Designing an antibody against an anti-sigma factor antagonist

The target was an anti-sigma factor antagonist from Acanthopleuribacteraceae, or possibly one domain of it, with this sequence: MTVKCDTLDNLTVIRVAGRLDSVTCSELEDKTLRTIGAGQHNLILDLSEVPFISSAGLRVILIATKKVHGQGKLVLCGLKAQVREIIEMAGFHNIIKVYDDLEGAKAVFG

The binder was an antibody Fv, which started as: VH: EVQLVQSGAEVKKPGSSVKVSCKASGYTFTDYPMHWVRQAPGQGLEWIGYIDPEDGETKYAQKFQGRVTLTSDKSTSTAYMELSSLRSEDTAVYYCARKEPLMFALDVWGQGTTVTVSS VL: DIQMTQSPSSLSASVGDRVTITCRASEHVLILLSWYQQKPGKVPKLLIYNADFLLEGVPSRFSGSGSGTDFTLTISSLQPEDVATYYCQHSLNQIFTFGQGTRLEIK

Folding the sequences together gives this model.
């Protein structure tokens, strides 16, 4: 699993490749929390290279969403079918905006 | 202060209907789905369903499908539960409870409305 | 529909004991599991949400764990005011189902 962060003004794009499970999700959590701690509260989590997400991965997304709440927002993009199904079963799509791709997600932040 | 205040106790005959109200205050009513849960005497909690006051979406437990109707009134911040074709086993305390969206859980509960169904 | 089974159905323990209550879901519910406390004659009160998040204001002796199908509520040191019935609840697919409850008493 790899995690890359790109910050543009007041927007940070976090790109993830590989499985998000209990073994691998700590790197995403660390980078996400460090980004928020550095003052970035507008986040795109690009999951287009993520084939699977576990309960541990869902927990990381929830923590980040709660931490930016009231100061900015976190959105998702590029969900593969299996990951989209898990996100929808959990109901996360009702509290986190999901976009088809990175370009659509960036447009929301103006 | 967030509050849910329910209507008073009801005594009903079998075959009739009951409509319980739940008035919300202290928060933006349309941001939080409203759930209904009942508890028969000496029994556990039983989920009935929810309504999302923003768009009117409802979902019901299979057991209550066809007998329950959940509605809400945005202008008065009030949710309603109507249960029809009442039977003696519908005797219970009926709660409204709001769902906190990030918790996926019921964080604020009404005081409960006792509904007694007897001949 | 997903069934939630709590164990034990009731238990008695002494003040200061570590108490463990379990909840098993008939299908995988991710982390979408909450715990409620209902004291006699009172309305239910949320304790824990999303499996292991403690609601603000709930004493730190309460904790939750688990994911998928097996979940645990732990009271690290039982207090007299913890006499209550405890319920688990899942929210998968926006359907809420409660466990049957666990009645906790003090010896």
């Amino acid at each position: 699993m790899t995690v890359k962060c790109d910050t543009l003004d007041n927007l940070t794009v976090i790109r993830v490749a590989g499985r998000l499970d209990s073994v691998t999700c700590s790197e995403l959590e660390d980078k996400t929390l460090r980004t928020i701690g550095a003052g970035q509260h507008n986040l795109i989590l690009d999951l287009s290279e993520v084939p699977f997400i576990s309960s541990a991965g869902l927990r990381v997304i929830l923590i980040a969403t709660k931490k930016v709440h009231g100061q900015g927002k976190l959105v998702l993009c590029g969900l593969k079918a299996q990951v989209r199904e898990i996100i929808e079963m959990a109901g996360f799509h009702n509290i986190i905006k999901v976009y088809d791709d990175l370009e659509g997600a960036k447009a929301v932040f103006g | 202060e967030v509050q849910l205040v329910q209507s008073g106790a009801e005594v009903k005959k079998p075959g009739s209907s009951v409509k319980v109200s739940c008035k919300a205050s202290g928060y933006t009513f349309t941001d939080y789905p409203m759930h209904w849960v009942r508890q028969a005497p000496g029994q556990g909690l039983e989920w009935i369903g929810y309504i999302d006051p923003e768009d009117g979406e409802t979902k019901y437990a299979q057991k209550f499908q066809g007998r329950v109707t959940l509605t809400s009134d945005k202008s008065t911040s009030t949710a309603y539960m109507e249960l029809s074709s009442l039977r003696s086993e519908d005797t219970a305390v009926y709660y409204c409870a709001r769902k906190e969206p990030l918790m996926f859980a019921l964080d604020v509960w009404g005081q409960g409305t006792t509904v007694t169904v007897s001949s | 529909d997903i069934q939630m089974t709590q164990s034990p159905s009731s238990l008695s323990a002494s003040v200061g004991d570590r108490v463990t209550i379990t909840c098993r879901a008939s299908e995988h519910v991710l982390i979408l599991l909450s715990w409620y406390q209902q004291k006699p004659g009172k309305v239910p009160k949320l304790l824990i949400y999303n499996a292991d998040f403690l609601l603000e204001g709930v004493p730190s002796r309460f904790s939750g764990s688990g994911s998928g199908t097996d979940f645990t509520l732990t009271i690290s040191s039982l207090q007299p005011e913890d006499v209550a019935t405890y319920y688990c609840q899942h929210s998968l697919n926006q359907i809420f189902t409660f466990g049957q409850g666990t009645r906790l008493e003090i010896k």

The site was mostly helical, with hydrophobic residues such as L58, M89, F92 and I95 alongside the positively charged R59 and K66. Target residues carry no prefix here, while H: and L: mark the antibody's heavy and light chains, each numbered sequentially. All structures and outcomes are model predictions, so experiments might tell a different story.

At the start, the heavy chain's CDR-H3 loop covered the area around I95. From the light chain, CDR-L1 lay over S55, L58 and A90, CDR-L2 faced R59, and CDR-L3 met M89. Each mutant was built on, and compared with, the best design up to that point, called the parent sequence.

Mutant 1. L:L32Y was predicted to be very damaging. The CDR-L1 leucine had rested against A90, and with tyrosine the antibody could no longer be placed reliably on the target. There may be too little room here for an aromatic ring.

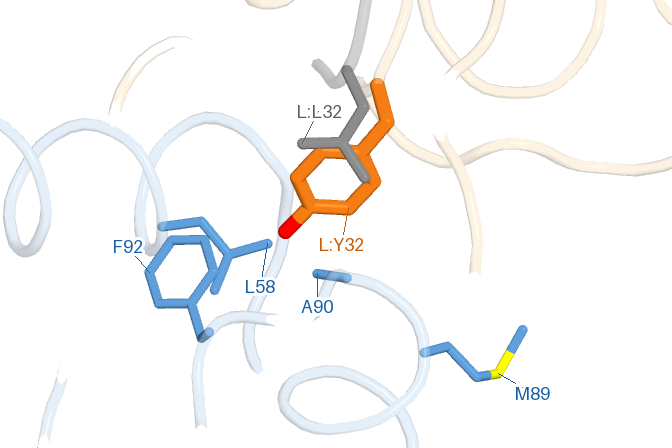
L:L32Y near L58, M89, A90 and F92, with the old side chain in gray, the new one in orange and target residues in blue. Only one of the repeated predictions is pictured each time, with dashes for its possible hydrogen bonds; a bond that most other predictions lack is treated as absent in the text.

Mutant 2. H:F104W was expected to hurt badly. This CDR-H3 phenylalanine had nestled against G91, F92 and I95, whereas tryptophan gave no trustworthy binding arrangement. Its larger double ring probably overfilled the space.

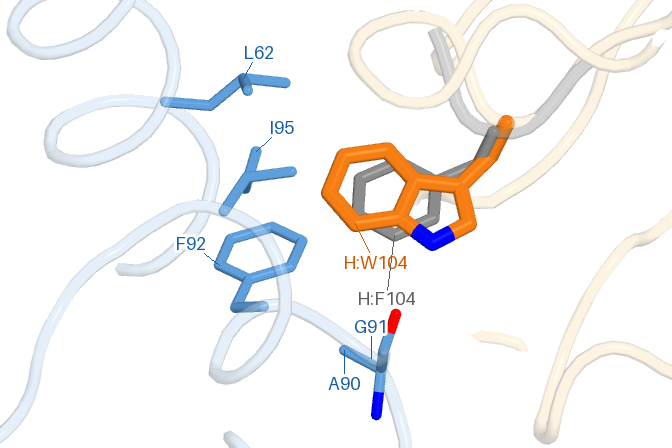
H:F104W beside target residues L62, A90, G91, F92 and I95.

Mutant 3. L:L92F was predicted to destabilize the complex severely. The leucine in CDR-L3 had leaned on M89. Phenylalanine left the binding mode uncertain despite being hydrophobic too, which suggests that shape mattered here.

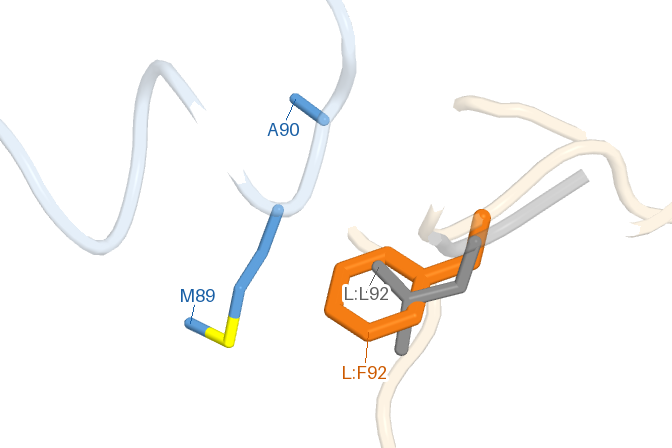
L:L92F with the target's M89 and A90.

Mutant 4. With L:D52Q + L:F53R, the modelled interaction got much weaker. In CDR-L2, the aspartate had formed a salt bridge with R59, and the phenylalanine had lain against R59 and I63. No dependable complex emerged for the mutant. Removing a negative charge and adding a positive one beside an arginine was a plausible cause, although the two effects could not be separated.

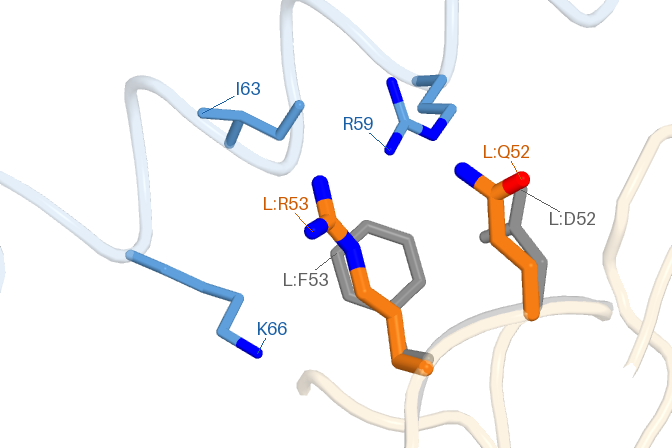
L:D52Q + L:F53R laid onto the parent's pose, near R59, I63 and K66.

Mutant 5. H:D52K + H:L102F was predicted to boost binding. In CDR-H3, the leucine had touched K66 and I95, and phenylalanine kept both while reaching T65 and H69. In CDR-H2, the aspartate had made no lasting contact, and the lysine only grazed N94. The ring's wider coverage could explain the gain, but neither mutation was tested alone. Both entered the parent sequence.

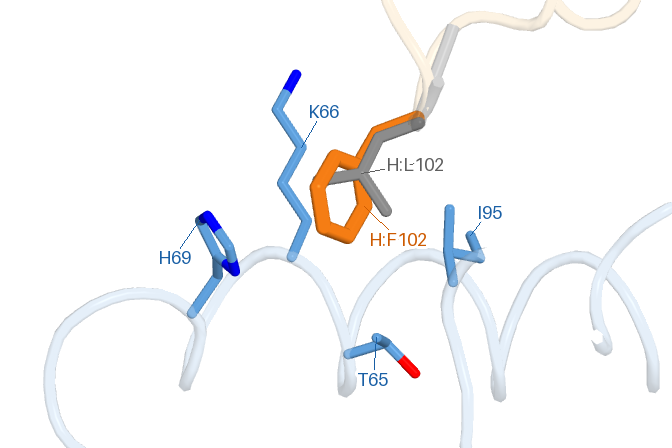
H:L102F among target residues T65, K66, H69 and I95.

Mutant 6. H:F102L + L:F53W was predicted to be tolerated, with binding about unchanged. The restored leucine held only I95, giving up T65, K66 and H69. Tryptophan met L62 and I63 where phenylalanine had met R59 and I63, and L:N50 gained a backbone hydrogen bond to R59. Losses and gains may have cancelled, and the parent sequence stayed as it was.

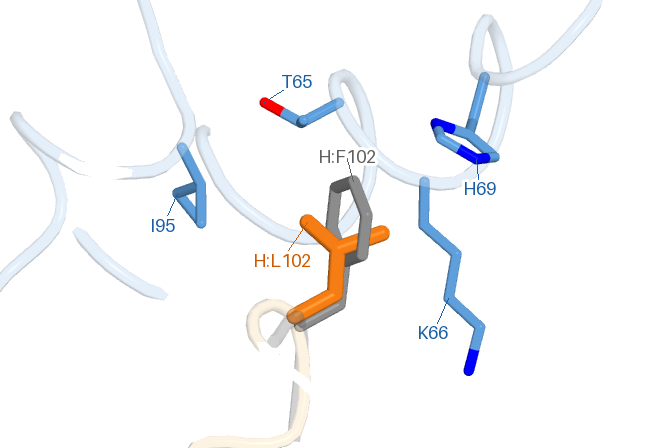
H:F102L with the target's T65, K66, H69 and I95.

Mutant 7. H:F104L + L:L30F was predicted to diminish binding. The smaller heavy-chain residue kept F92 but lost G91 and I95, and nearby H:F102 slipped off K66. In CDR-L1, the new ring touched L58 and I86, as leucine had in the parent, but traded A90 for M89. Thinner CDR-H3 packing was a likely cost, though either mutation could have contributed.

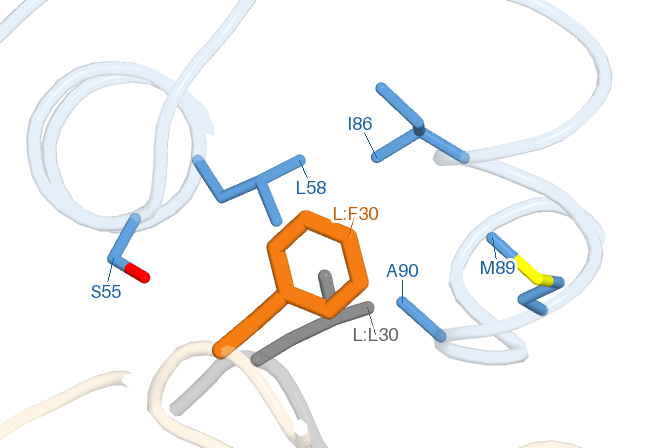
L:L30F near S55, L58, I86, M89 and A90 of the target.

Mutant 8. L:F53G + L:L55N was expected to help. Glycine gave up the ring's contacts with R59 and I63, while neither residue at L:55, also in CDR-L2, engaged the target steadily. L:N50 gained a backbone hydrogen bond to R59, perhaps because glycine let the loop settle differently. That bond had also appeared in mutant 6 without a net benefit, so the contacts did not fully explain the result. Both mutations were carried forward.

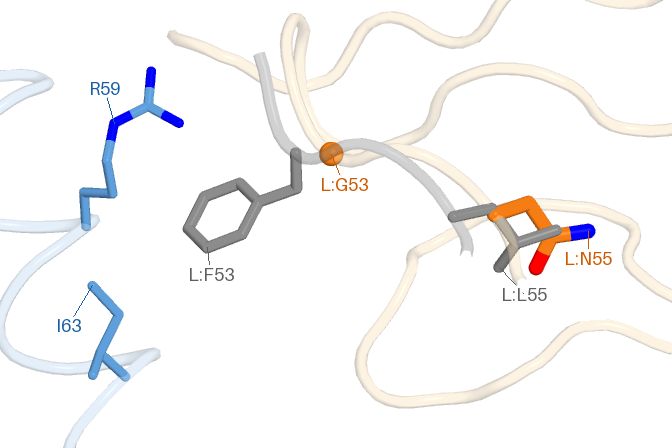
L:F53G + L:L55N, shown with target residues R59 and I63.

Mutant 9. With L:I31F, the modelled interaction got much stronger. Isoleucine at this CDR-L1 position had reached S55 and R59. Phenylalanine retained them and extended to L58, L62 and F92, apparently filling a hydrophobic patch that the shorter side chain had left open. Elsewhere, H:K52 gained a hydrogen bond to N94. The mutation joined the parent sequence.

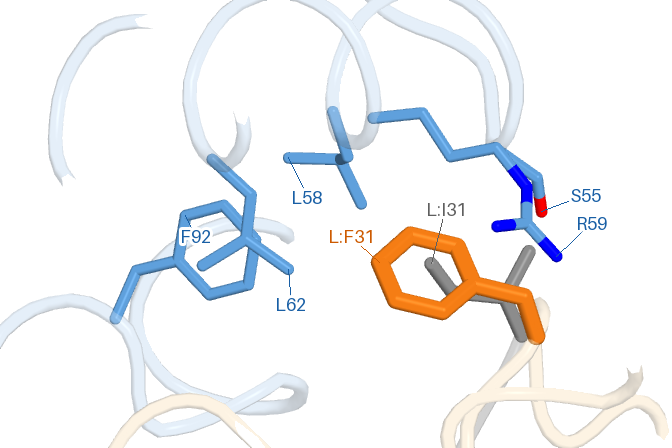
L:I31F among the target's S55, L58, R59, L62 and F92.

Mutant 10. L:H28Y + L:L30D was predicted to diminish binding sharply. Histidine and tyrosine at L:28 both merely brushed S55. The clearer change in CDR-L1 was at L:30, where leucine had covered L58 and A90 but aspartate touched only S55. A charged side chain probably suited that hydrophobic surface poorly.

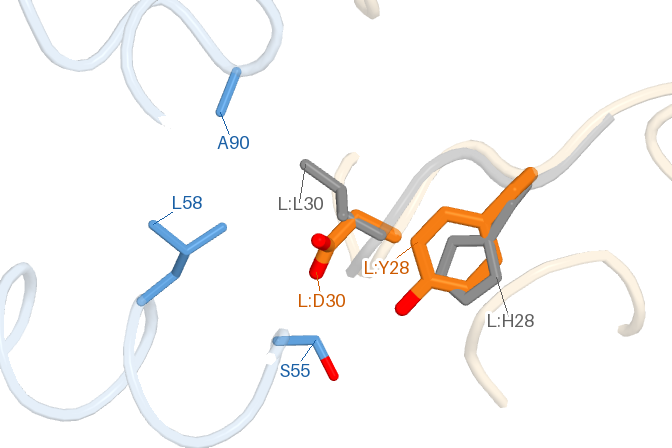
L:H28Y + L:L30D beside target residues S55, L58 and A90.

Mutant 11. H:P101V + L:L30D was expected to hurt a great deal. Valine in CDR-H3 made fuller contact with I95 than proline had. The aspartate hydrogen-bonded to S55 but again abandoned L58 and A90, and L:Q94 lost its hydrogen bond to the M89 backbone. Two large setbacks sharing L:L30D pointed to that mutation, though it was never isolated.

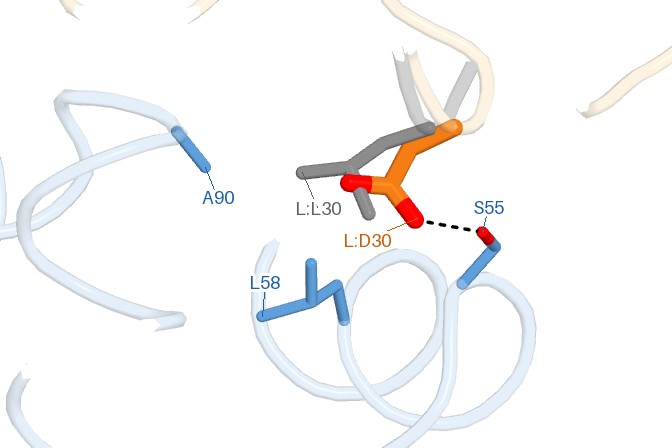
L:L30D with the target's S55, L58 and A90.

Mutant 12. H:F102L + L:Q94G was predicted to destabilize the complex greatly. Leucine kept K66 and I95 but fell short of H69. In the parent, the CDR-L3 glutamine had hydrogen-bonded to the backbone of E88 and M89 and rested on G91, all of which glycine lost. Since H:F102L had been tolerated in mutant 6, the missing glutamine seemed the likelier cause, although the surrounding sequence differed.

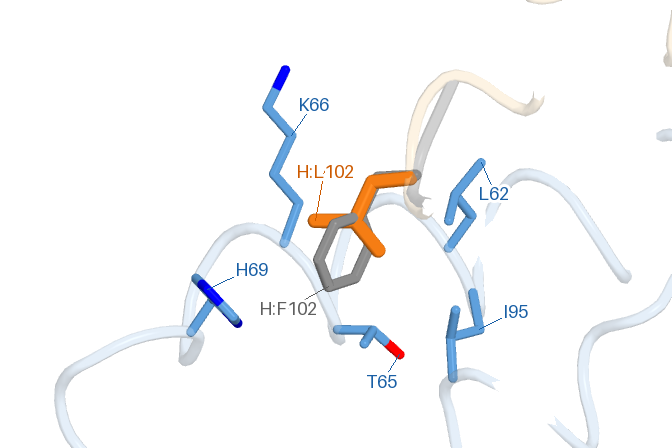
H:F102L near target residues L62, T65, K66, H69 and I95.

Mutant 13. L:F31Y + L:D52Q made the modelled interaction far weaker. Tyrosine preserved most of the ring's contacts but lost F92, possibly because its hydroxyl was unwelcome in that nonpolar spot. Glutamine reduced the salt bridge with R59 to a glancing touch. Either change, or both, could have been responsible.

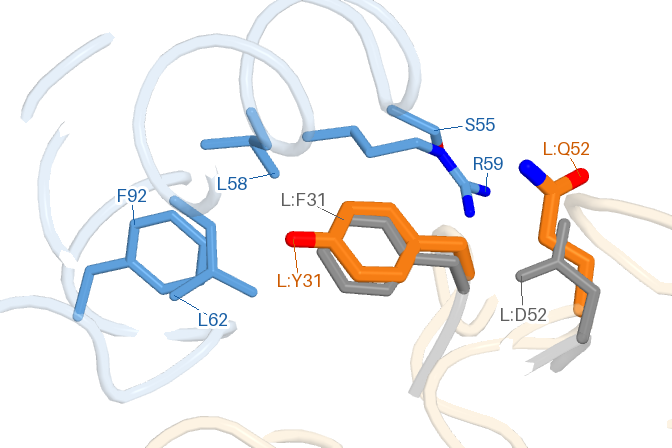
L:F31Y + L:D52Q with S55, L58, R59, L62 and F92 of the target.

Mutant 14. L:F31H was predicted to be damaging. Histidine stayed against R59 but let go of S55, L58, L62 and F92. L:L30 also lost L58, and L:N50 lost its backbone hydrogen bond to R59. A smaller, more polar ring seemed unable to hold the hydrophobic patch.

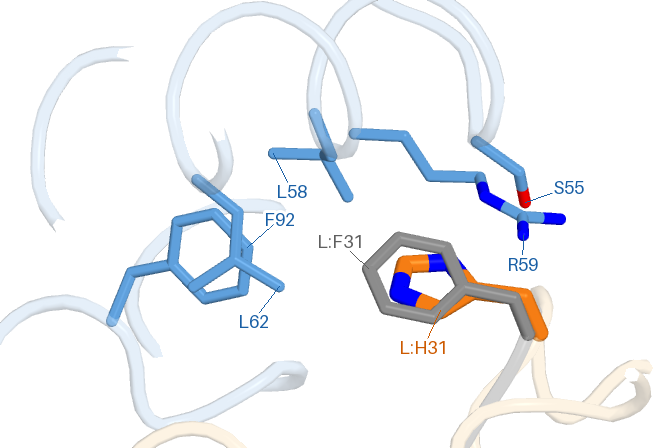
L:F31H beside the target's S55, L58, R59, L62 and F92.

Mutant 15. H:F102V + L:Q94Y was expected to hurt severely. The phenylalanine had spanned K66, H69 and I95, and the glutamine had bonded to the backbone of E88 and M89. The mutant's placement was too uncertain to read new contacts from. Valine may have been too short, and tyrosine too bulky to stand in for the amide.

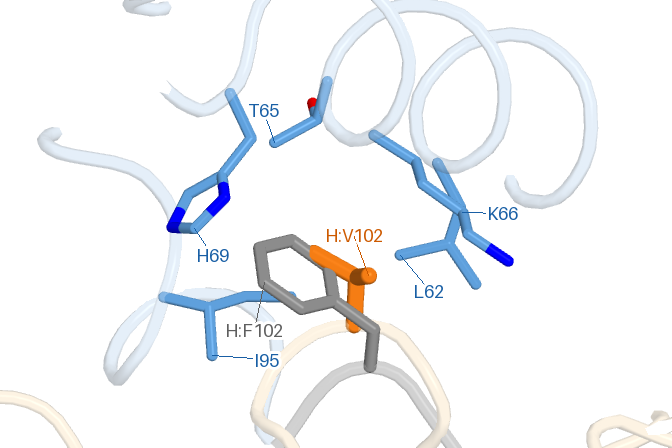
H:F102V with target residues L62, T65, K66, H69 and I95.

Mutant 16. L:F31L + L:L92I was predicted to diminish binding. Leucine at L:31 retained L58 and R59 but lost S55, L62 and F92, while isoleucine at L:92 only skimmed M89. L:L30 picked up I86, and H:K52 lost its hydrogen bond to N94. Both replacements were hydrophobic, so reach and shape probably made the difference.

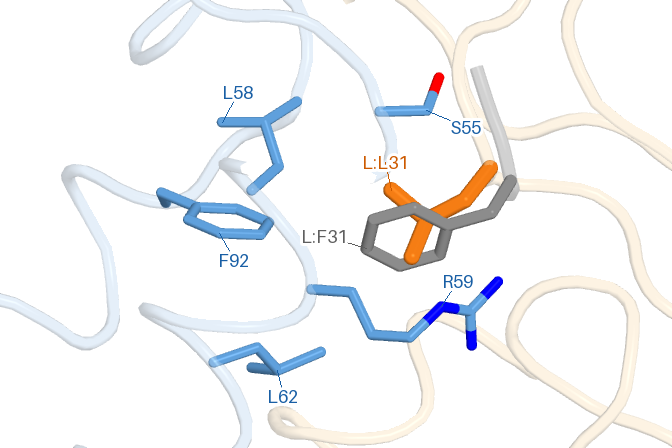
L:F31L among S55, L58, R59, L62 and F92 of the target.

Mutant 17. With L:N50W, the modelled interaction got weaker. Tryptophan kept this CDR-L2 position's backbone hydrogen bond to R59 and added packing against L62 and I63. The contacts therefore did not explain the loss, and the parent sequence was retained.

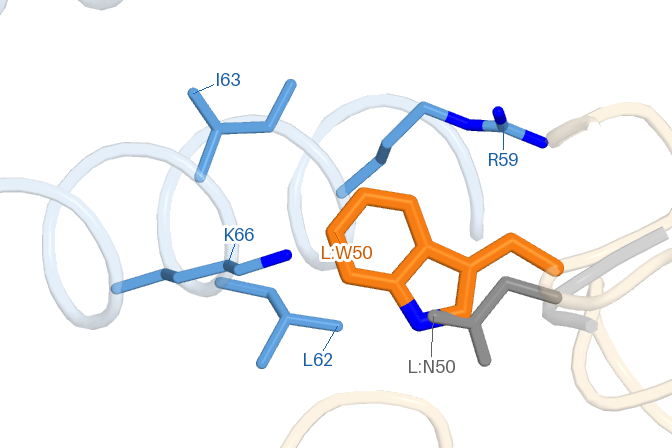
L:N50W near target residues R59, L62, I63 and K66.

The best design overall was mutant 9, which carried H:D52K + H:L102F + L:I31F + L:F53G + L:L55N and was predicted, with a confident interface, to bind far better than the starting antibody. Its sequence was: VH: EVQLVQSGAEVKKPGSSVKVSCKASGYTFTDYPMHWVRQAPGQGLEWIGYIKPEDGETKYAQKFQGRVTLTSDKSTSTAYMELSSLRSEDTAVYYCARKEPFMFALDVWGQGTTVTVSS VL: DIQMTQSPSSLSASVGDRVTITCRASEHVLFLLSWYQQKPGKVPKLLIYNADGLNEGVPSRFSGSGSGTDFTLTISSLQPEDVATYYCQHSLNQIFTFGQGTRLEIK

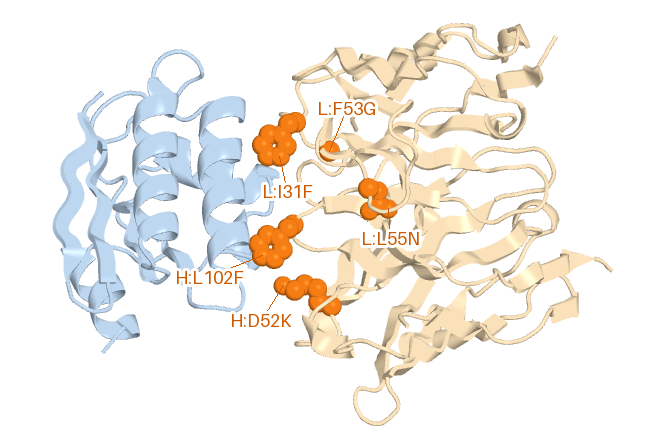
The whole final complex, with the target in pale blue, the antibody in pale orange and side chains that differ from the start as orange spheres.

The predictions favored hydrophobic side chains of well-matched size against this target's helices. The clearest case was phenylalanine at L:31, covering L58, L62 and F92. Phenylalanine also suited H:104, against L62, G91, F92 and I95, and, on less direct evidence, H:102, against K66, H69 and I95. Leucines at L:30, L:32 and L:92 completed the packing around L58, A90 and M89.

Around that core, the favored design paired aspartate at L:52 with R59, glutamine at L:94 with the E88 and M89 backbone, and lysine at H:52 with N94, though none was tested alone. L:N50 and L:N93 added backbone hydrogen bonds to R59 and M89. Glycine at L:53 and asparagine at L:55 were favored together despite making no steady contact.

The predictions argued against larger rings at L:32, L:92 and H:104, tryptophan at L:50, and smaller or more polar residues at L:31. Paired mutations also cautioned against a negative charge at L:30, losing the one at L:52, or replacing the glutamine at L:94. Extra bulk was expected to help where there seemed to be open hydrophobic surface to receive it, and added contacts alone were no guarantee.